Researcher: The target is a phosphopantetheine--protein transferase domain protein from Erysipelotrichaceae, and the binder is a nanobody.

Target: MIGTDIFKINRISLKESLASSILTGDEWEEYRCLRNDEQKKVYLATHFCAKEAIFKATQDQQYLSYEILHKENGSPYVKNHPEIEISISHDGEYVVSFVYIQEK

Starting nanobody: QVQLQESGGGLVQAGGSLRLSCTTSGFTSSINTLSWFRQAPGEEREFVGAISGENDTTYYADSVKGRFTISRDNAKNTFYLQMNSLKTEDTAVYYCAAIVIRRSSREFLEYWGQGTQVTVSS

Computed backbone of the complex, before any changes:
């Protein structure tokens, strides 16, 4: 199963209201610690884009069922979902996410 | 149409408690999040906390964490902000706001109430 999404970062115009809609409690704690509004906007855009890619692969509309965290080396993973492989890139104005779900 | 109405504001002594309500009506789709904001004179509007419509997860600003609690009553289409251990710094107009995400069109729709005044005297 494959999912992908591309998202323009500047479409994010709502900060805390959107954050509380799509971020889990642990993601919210990472978000709150970001230094400035631009970093917060990028964080929201990357997480929204990633969860859109997961939705396309899973058909699950729940935002809070998928918690995207980062290892010490910065690579993303979906907590408690080892079957979901995810890659996220952003450059300039855009975020791209790619999700691969192993079938048994 | 879509309406949010805050109530329960008033004057309270420092250390006291107050409960605000936000009644919602006219929504044709599920609310993704109900948020509380506040604005003191001469300051920017500040996030206070939120409750997810998806699973009732609550979120709080550091300045109110441990003192404020958000809950809801679905039978009354009402959300609550319970404010305890109030400080004079909590004096503000309090607003509720709702987010609806239309996933297919990528629309982030935000609706606001009119606000209710909370005044904390020393």
């Amino acid at each position: 199963m494959i999912g992908t999404d591309i998202f323009k970062i500047n479409r994010i115009s709502l900060k805390e209201s959107l954050a509380s809609s799509i971020l889990t409690g642990d993601e919210w704690e990472e978000y709150r610690c970001l230094r400035n509004d631009e970093q917060k906007k990028v964080y929201l855009a990357t997480h929204f884009c990633a969860k859109e890619a997961i939705f396309k692969a899973t058909q699950d509309q729940q935002y809070l069922s998928y918690e995207i965290l980062h290892k010490e080396n910065g690579s993303p993973y979906v907590k408690n979902h080892p079957e979901i492989e995810i890659s996220i890139s952003h450059d300039g104005e855009y975020v791209v996410s790619f999700v691969y779900i192993q079938e048994k | 149409q879509v309406q949010l109405q805050e109530s329960g504001g008033g004057l309270v002594q420092a250390g006291g408690s107050l409960r605000l309500s936000c009644t919602t009506s006219g929504f044709t789709s599920s609310i993704n999040t109900l948020s509380w904001f506040r604005q003191a004179p001469g300051e920017e509007r500040e996030f206070v906390g939120a409750i997810s419509g998806e699973n009732d997860t609550t979120y709080y600003a550091d300045s109110v964490k441990g003192r404020f609690t958000i809950s809801r009553d679905n039978a009354k289409n009402t959300f609550y902000l319970q404010m305890n251990s109030l400080k004079t710094e909590d004096t503000a107009v309090y607003y509720c706001a709702a987010i609806v995400i239309r996933r297919s069109s990528r629309e982030f729709l935000e609706y606001w109430g009119q606000g209710t005044q909370v005044t904390v005297s020393s």

Where is the site?

Modeller: It is mostly helices and loops. The nanobody's CDR1 meets target Ser20 and Ser21, CDR2 reaches Trp28 and the loop around Tyr63, and CDR3 covers hydrophobic Phe7, Leu18 and Phe48 and acidic Asp5 and Glu52. Numbering runs sequentially along each chain, without an antibody scheme. All structures and outcomes here are computed predictions, plausible but untested by experiment.

Researcher: Briefly, what does I101Y in CDR3 do to binding?

Modeller: It greatly impairs predicted binding. Isoleucine rests against target Tyr63, whereas tyrosine meets Phe48, and binder Asp62 loses its salt bridge to target Arg32. The larger ring may shift the whole nanobody.

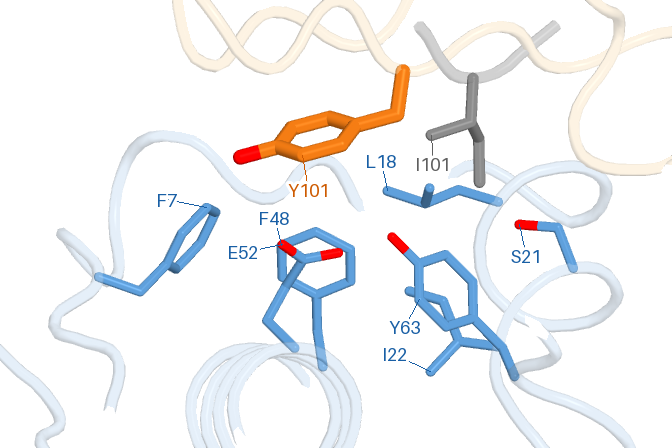
I101Y near target Phe48 and Tyr63, with the old side chain gray, the new one orange and target residues blue. Dashes in these pictures mark polar contacts in a single prediction; some don't hold up in repeat predictions, and the text doesn't count them.

Researcher: Is the CDR3 mutant F108I going to bind worse?

Modeller: No, about equally in the model, so the incumbent stays. Both side chains touch target Phe7, Leu18 and Phe48, suggesting that this hydrophobic patch doesn't require an aromatic partner.

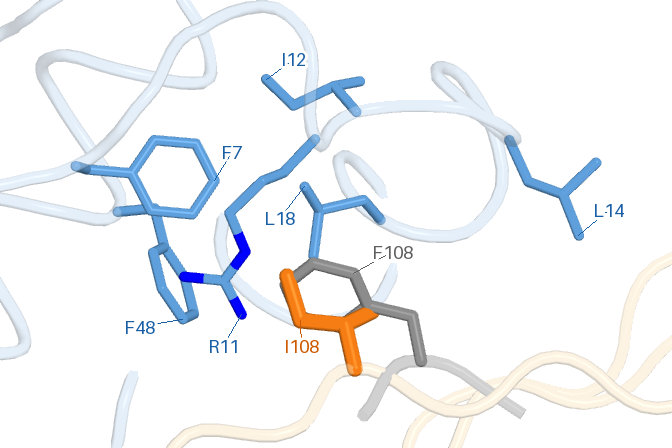
F108I beside target Phe7, Leu18 and Phe48.

Researcher: In what direction, if any, would F108S move binding?

Modeller: Sharply downward, by prediction. The mutant cannot be placed reliably, so its contacts are unknown. Serine is probably too small and polar to cover the patch that phenylalanine and isoleucine both reach.

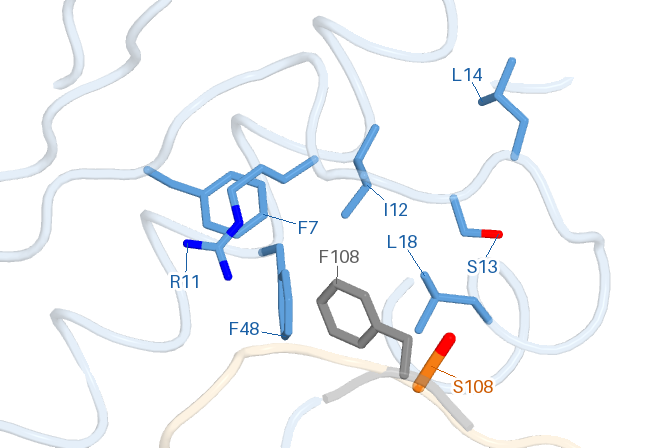
F108S with target Phe7, Leu18 and Phe48.

Researcher: Is R103I, also in CDR3, an improvement or a regression?

Modeller: A large predicted regression. Arginine forms a salt bridge with target Glu52, hydrogen-bonds to the Gln61 backbone and lies against Phe55 and Tyr63. No dependable pose emerges with isoleucine, whose side chain could supply neither polar interaction.

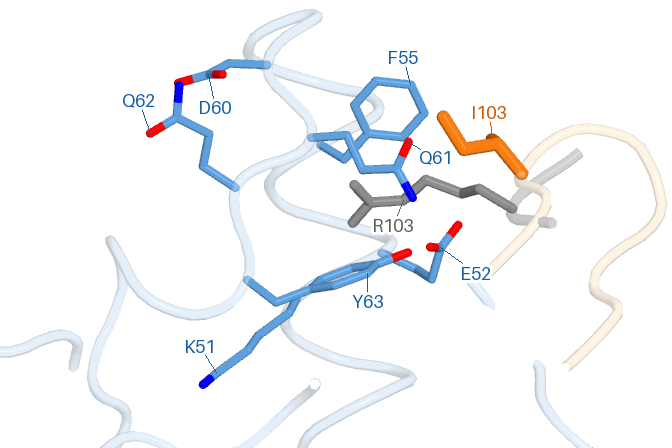
R103I with target Glu52, Phe55, Gln61 and Tyr63.

Researcher: I'm deciding whether to order N55L, in CDR2. Does it bind better or worse than the incumbent?

Modeller: Neither; it is predicted to be about the same and isn't kept. Asparagine touches target Leu64, while leucine finds no lasting partner. Hydrogen bonds gained elsewhere may compensate.

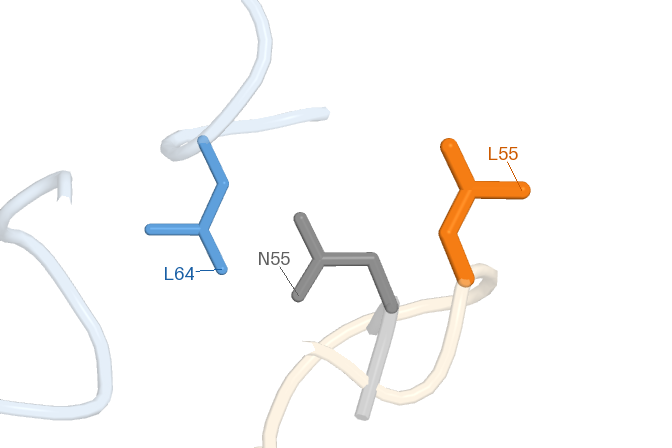
N55L near target Leu64.

Researcher: Briefly, R103K and binding?

Modeller: The mutation impairs it in the model. Lysine still reaches target Tyr63 and the Gln61 backbone, but loses Phe55 and the Glu52 salt bridge. Charge alone seems insufficient; arginine's longer reach and broad guanidinium group may let it span these partners.

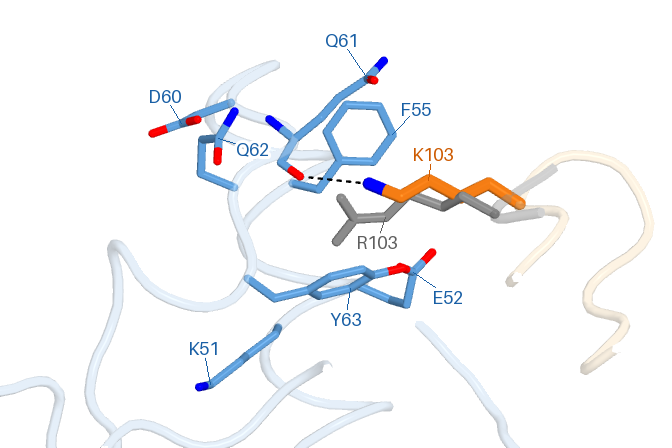
R103K with target Glu52, Phe55, Gln61 and Tyr63.

Researcher: Is S105G, in CDR3, going to bind worse?

Modeller: Yes, far worse by prediction. Serine only grazes target Arg11, and the mutant has no trustworthy pose, so contacts don't explain it. Glycine might make the loop too flexible.

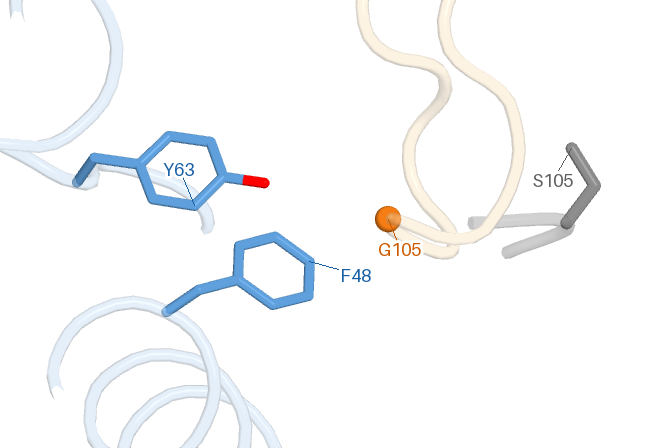
S105G, with the mutant laid onto the earlier design's pose, near target Phe48 and Tyr63.

Researcher: Which way, if any, would T33S in CDR1 move binding?

Modeller: Upward in the model, making this mutant the incumbent. Threonine hydrogen-bonds to target Ser21 and the backbones of Ser20 and Ser21. Serine bonds to both side chains and the Ser17 backbone. Shedding the methyl group may let the hydroxyl settle more favorably against this helix.

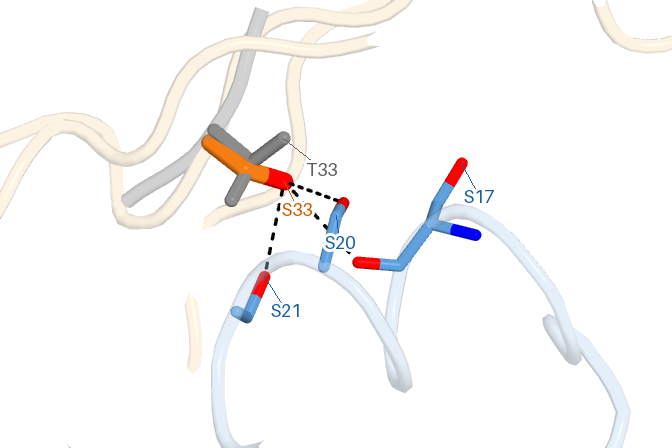
T33S beside target Ser17, Ser20 and Ser21.

Researcher: Is S33V an improvement or a regression over that incumbent?

Modeller: A large computed regression. Valine touches target Ser21 but makes none of serine's hydrogen bonds. Since threonine has a similar shape and does bond here, the missing hydroxyl is the likely problem.

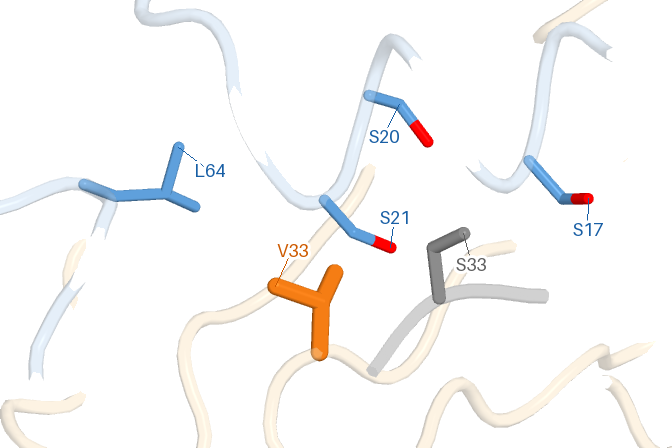
S33V beside target Ser17, Ser20 and Ser21.

Researcher: Suppose I order R106Y, in CDR3. Does it bind better or worse?

Modeller: Neither, by prediction, so arginine stays. Its salt bridge to target Asp5 and bond to the Ile6 backbone give way to a hydrogen bond with Asp5 and packing that includes Phe7, Phe48 and Glu52. That packing, plus relief from target Arg11's like charge, may offset the losses.

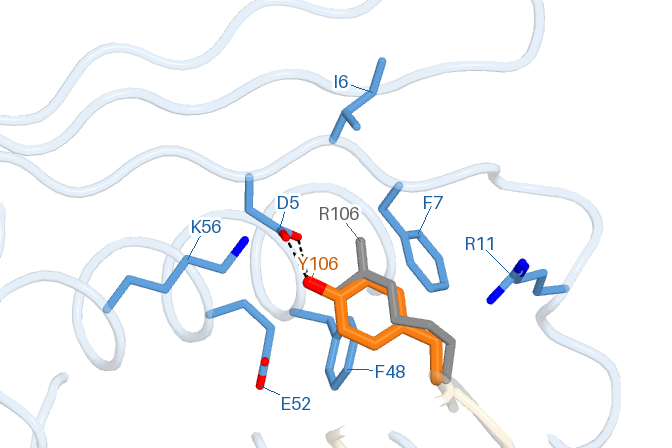
R106Y among target Asp5, Phe7, Arg11 and Phe48.

Researcher: In brief, what does E54T in CDR2 do?

Modeller: It severely impairs modelled binding. Glutamate lies along target Gln62, Tyr63 and Leu64, hydrogen-bonding to the backbone of the latter two. Threonine merely brushes Gln62, apparently too short to grip this loop.

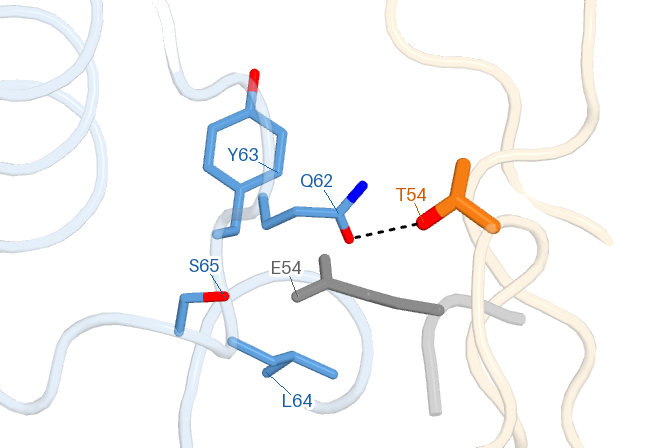
E54T near target Gln62, Tyr63 and Leu64.

Researcher: Will I99M, in CDR3, bind worse?

Modeller: No, it is predicted to bind better, and it joins T33S in the incumbent. Methionine keeps isoleucine's contacts with target Ser17 and Leu18 but loses Leu14, while binder Phe108 gains target Ile12. A flexible, unbranched chain may help CDR3 settle, though the contacts alone don't establish that.

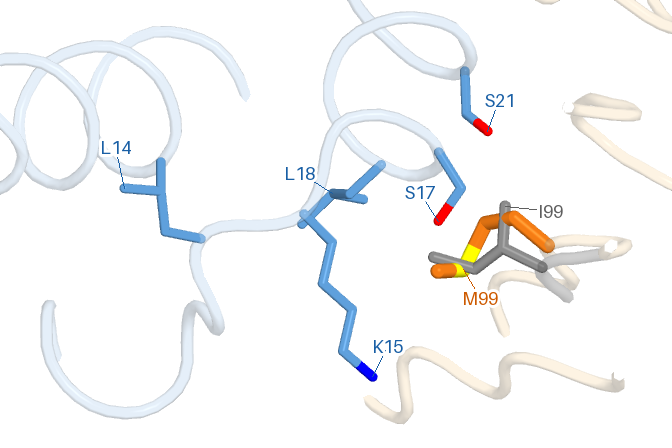
I99M beside target Leu14, Ser17 and Leu18.

Researcher: In what direction, if any, would N32V in CDR1 move binding?

Modeller: Downward, the model predicts. Asparagine only skims target Ser21 and Tyr63. Valine sits against Ser21, but binder Ser33 loses target Ser20, and binder Ile101 loses target Leu18. The new contact seems to cost existing ones.

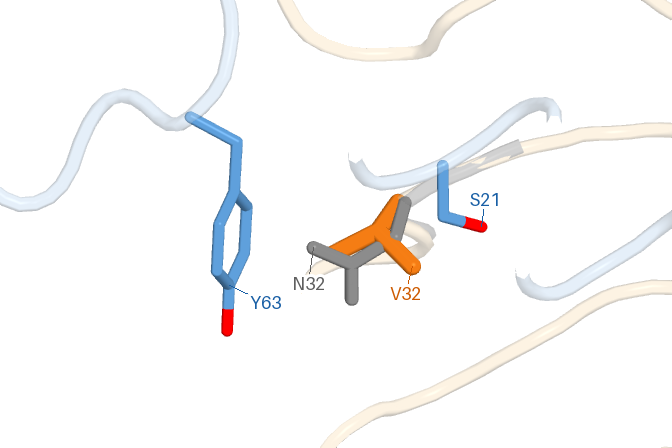
N32V near target Ser21 and Tyr63.

Researcher: Is Y59S, in CDR2, an improvement or a regression?

Modeller: A steep predicted regression. Tyrosine lies against target Ser20 and Trp28 and hydrogen-bonds to the Ser20 and Leu23 backbones. Serine scarcely reaches Gly25, and binder Ser33 loses bonds too, suggesting that the ring helps position its surroundings.

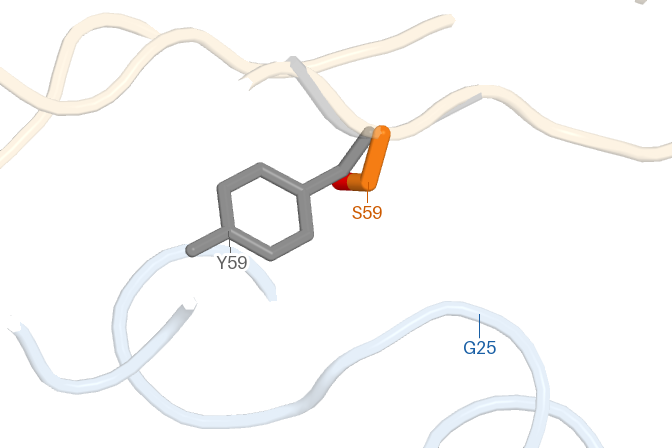
Y59S near target Gly25, with the old binder laid onto the new pose.

Researcher: If I order M99D, should I expect better or worse binding?

Modeller: Worse; predicted binding drops. Aspartate gains a hydrogen bond to target Ser17 but gives up Leu18, which both methionine and isoleucine touch. A charge beside that hydrophobic residue is probably costly.

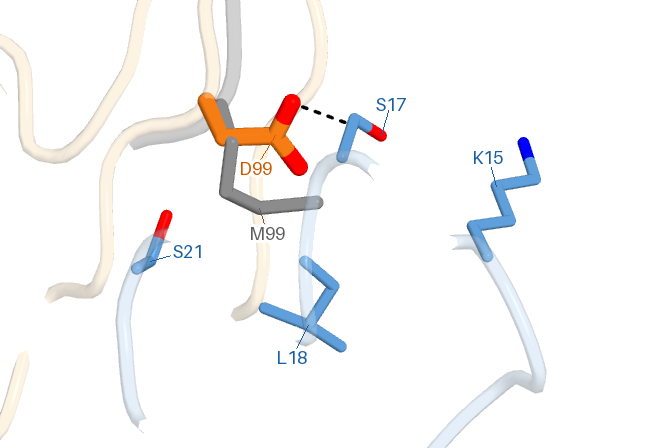
M99D beside target Ser17 and Leu18.

Researcher: Briefly, E110N in CDR3 and binding?

Modeller: It impairs computed binding. Glutamate forms a salt bridge with target Lys15 and a hydrogen bond with Ser17. Neutral asparagine bonds to Glu16 instead, apparently a poorer exchange.

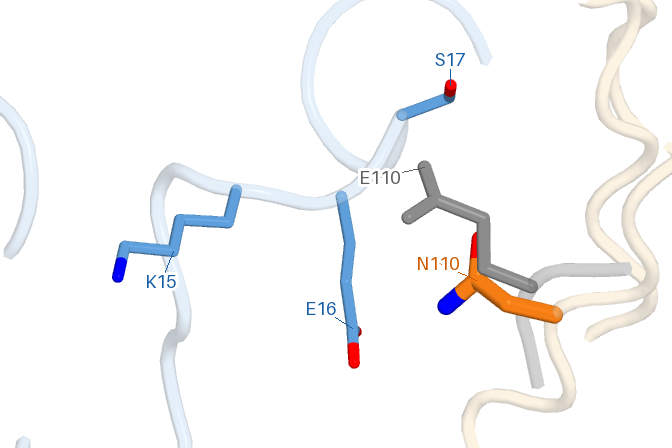
E110N with target Lys15, Glu16 and Ser17.

Researcher: Is Y59N going to bind worse?

Modeller: Yes, much worse in the model. Asparagine hardly meets target Trp28 and makes neither of tyrosine's backbone bonds. As with serine, polarity seems of little use without the ring's reach and surface.

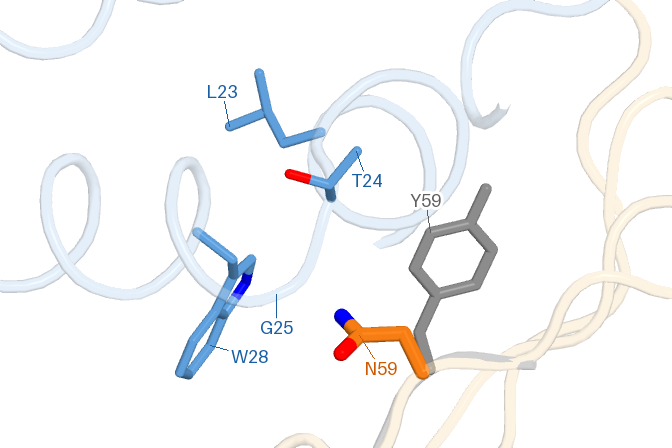
Y59N near target Leu23 and Trp28, with the old binder laid onto the new pose.

Researcher: With binder Met99 now present, which way, if any, would R106Y move binding?

Modeller: Neither way; predicted binding stays about level, and arginine remains. Tyrosine again trades the salt bridge with target Asp5 for a hydrogen bond and broader packing, so both chemistries appear acceptable.

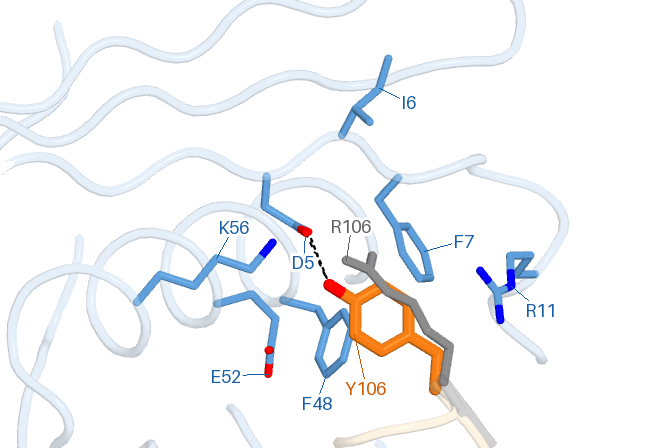
R106Y among target Asp5, Phe7, Phe48 and Glu52.

Researcher: Is F108I an improvement or a regression on this incumbent?

Modeller: Neither; it is predicted to perform on par and isn't adopted. Isoleucine retains target Phe7 and Phe48 but loses Ile12 and Leu18. Binder Ile101 picks up target Phe48, perhaps compensating.

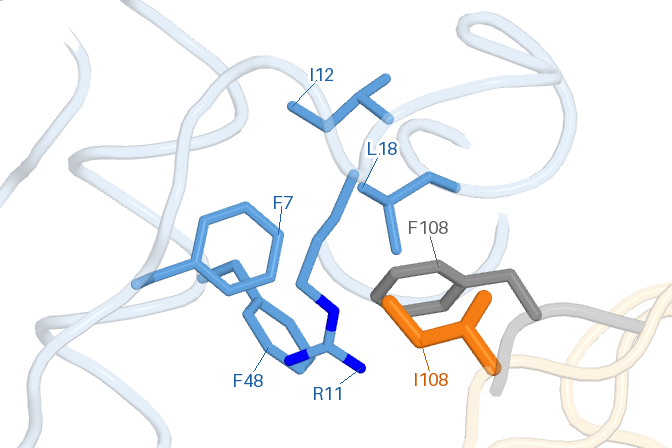
F108I with target Phe7, Ile12, Leu18 and Phe48.

Researcher: Which design is best overall?

Modeller: The one carrying T33S and I99M. It is predicted to bind far better than the start, and its interface is modelled with confidence.

Final nanobody: QVQLQESGGGLVQAGGSLRLSCTTSGFTSSINSLSWFRQAPGEEREFVGAISGENDTTYYADSVKGRFTISRDNAKNTFYLQMNSLKTEDTAVYYCAAMVIRRSSREFLEYWGQGTQVTVSS

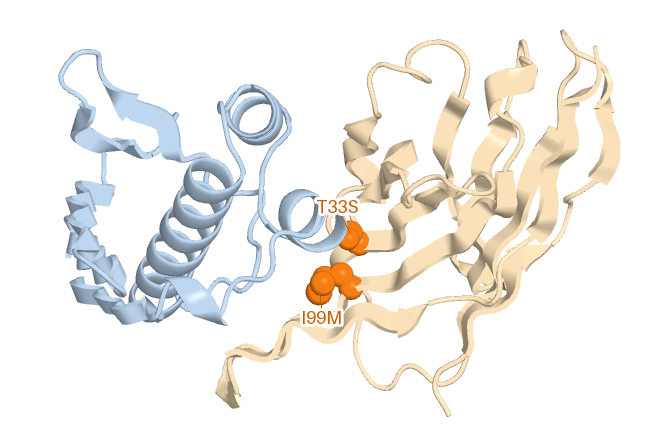
The final complex, with the target pale blue, the binder pale orange and the side chains changed by T33S and I99M as orange spheres.

Researcher: What does this target want from a binder?

Modeller: Against the target's serine-rich helix, the predictions favor a small hydroxyl side chain at binder position 33, serine above threonine, and a hydrophobic one at 99, methionine above isoleucine. They favor long side chains that reach polar partners: binder Glu54 and Tyr59 for the target backbone, Arg103 for target Glu52, and Glu110 for target Lys15. Binder position 108 appears to need hydrophobic bulk, with phenylalanine or isoleucine serving, while 106 accepts arginine or tyrosine and 55 asparagine or leucine.

They disfavor shortening the polar anchors, even from arginine to lysine at 103, along with valine at 32 or 33, aspartate at 99, tyrosine at 101 and serine at 108. They also favor serine over glycine at 105, a reminder that a residue with little target contact is not necessarily free to change.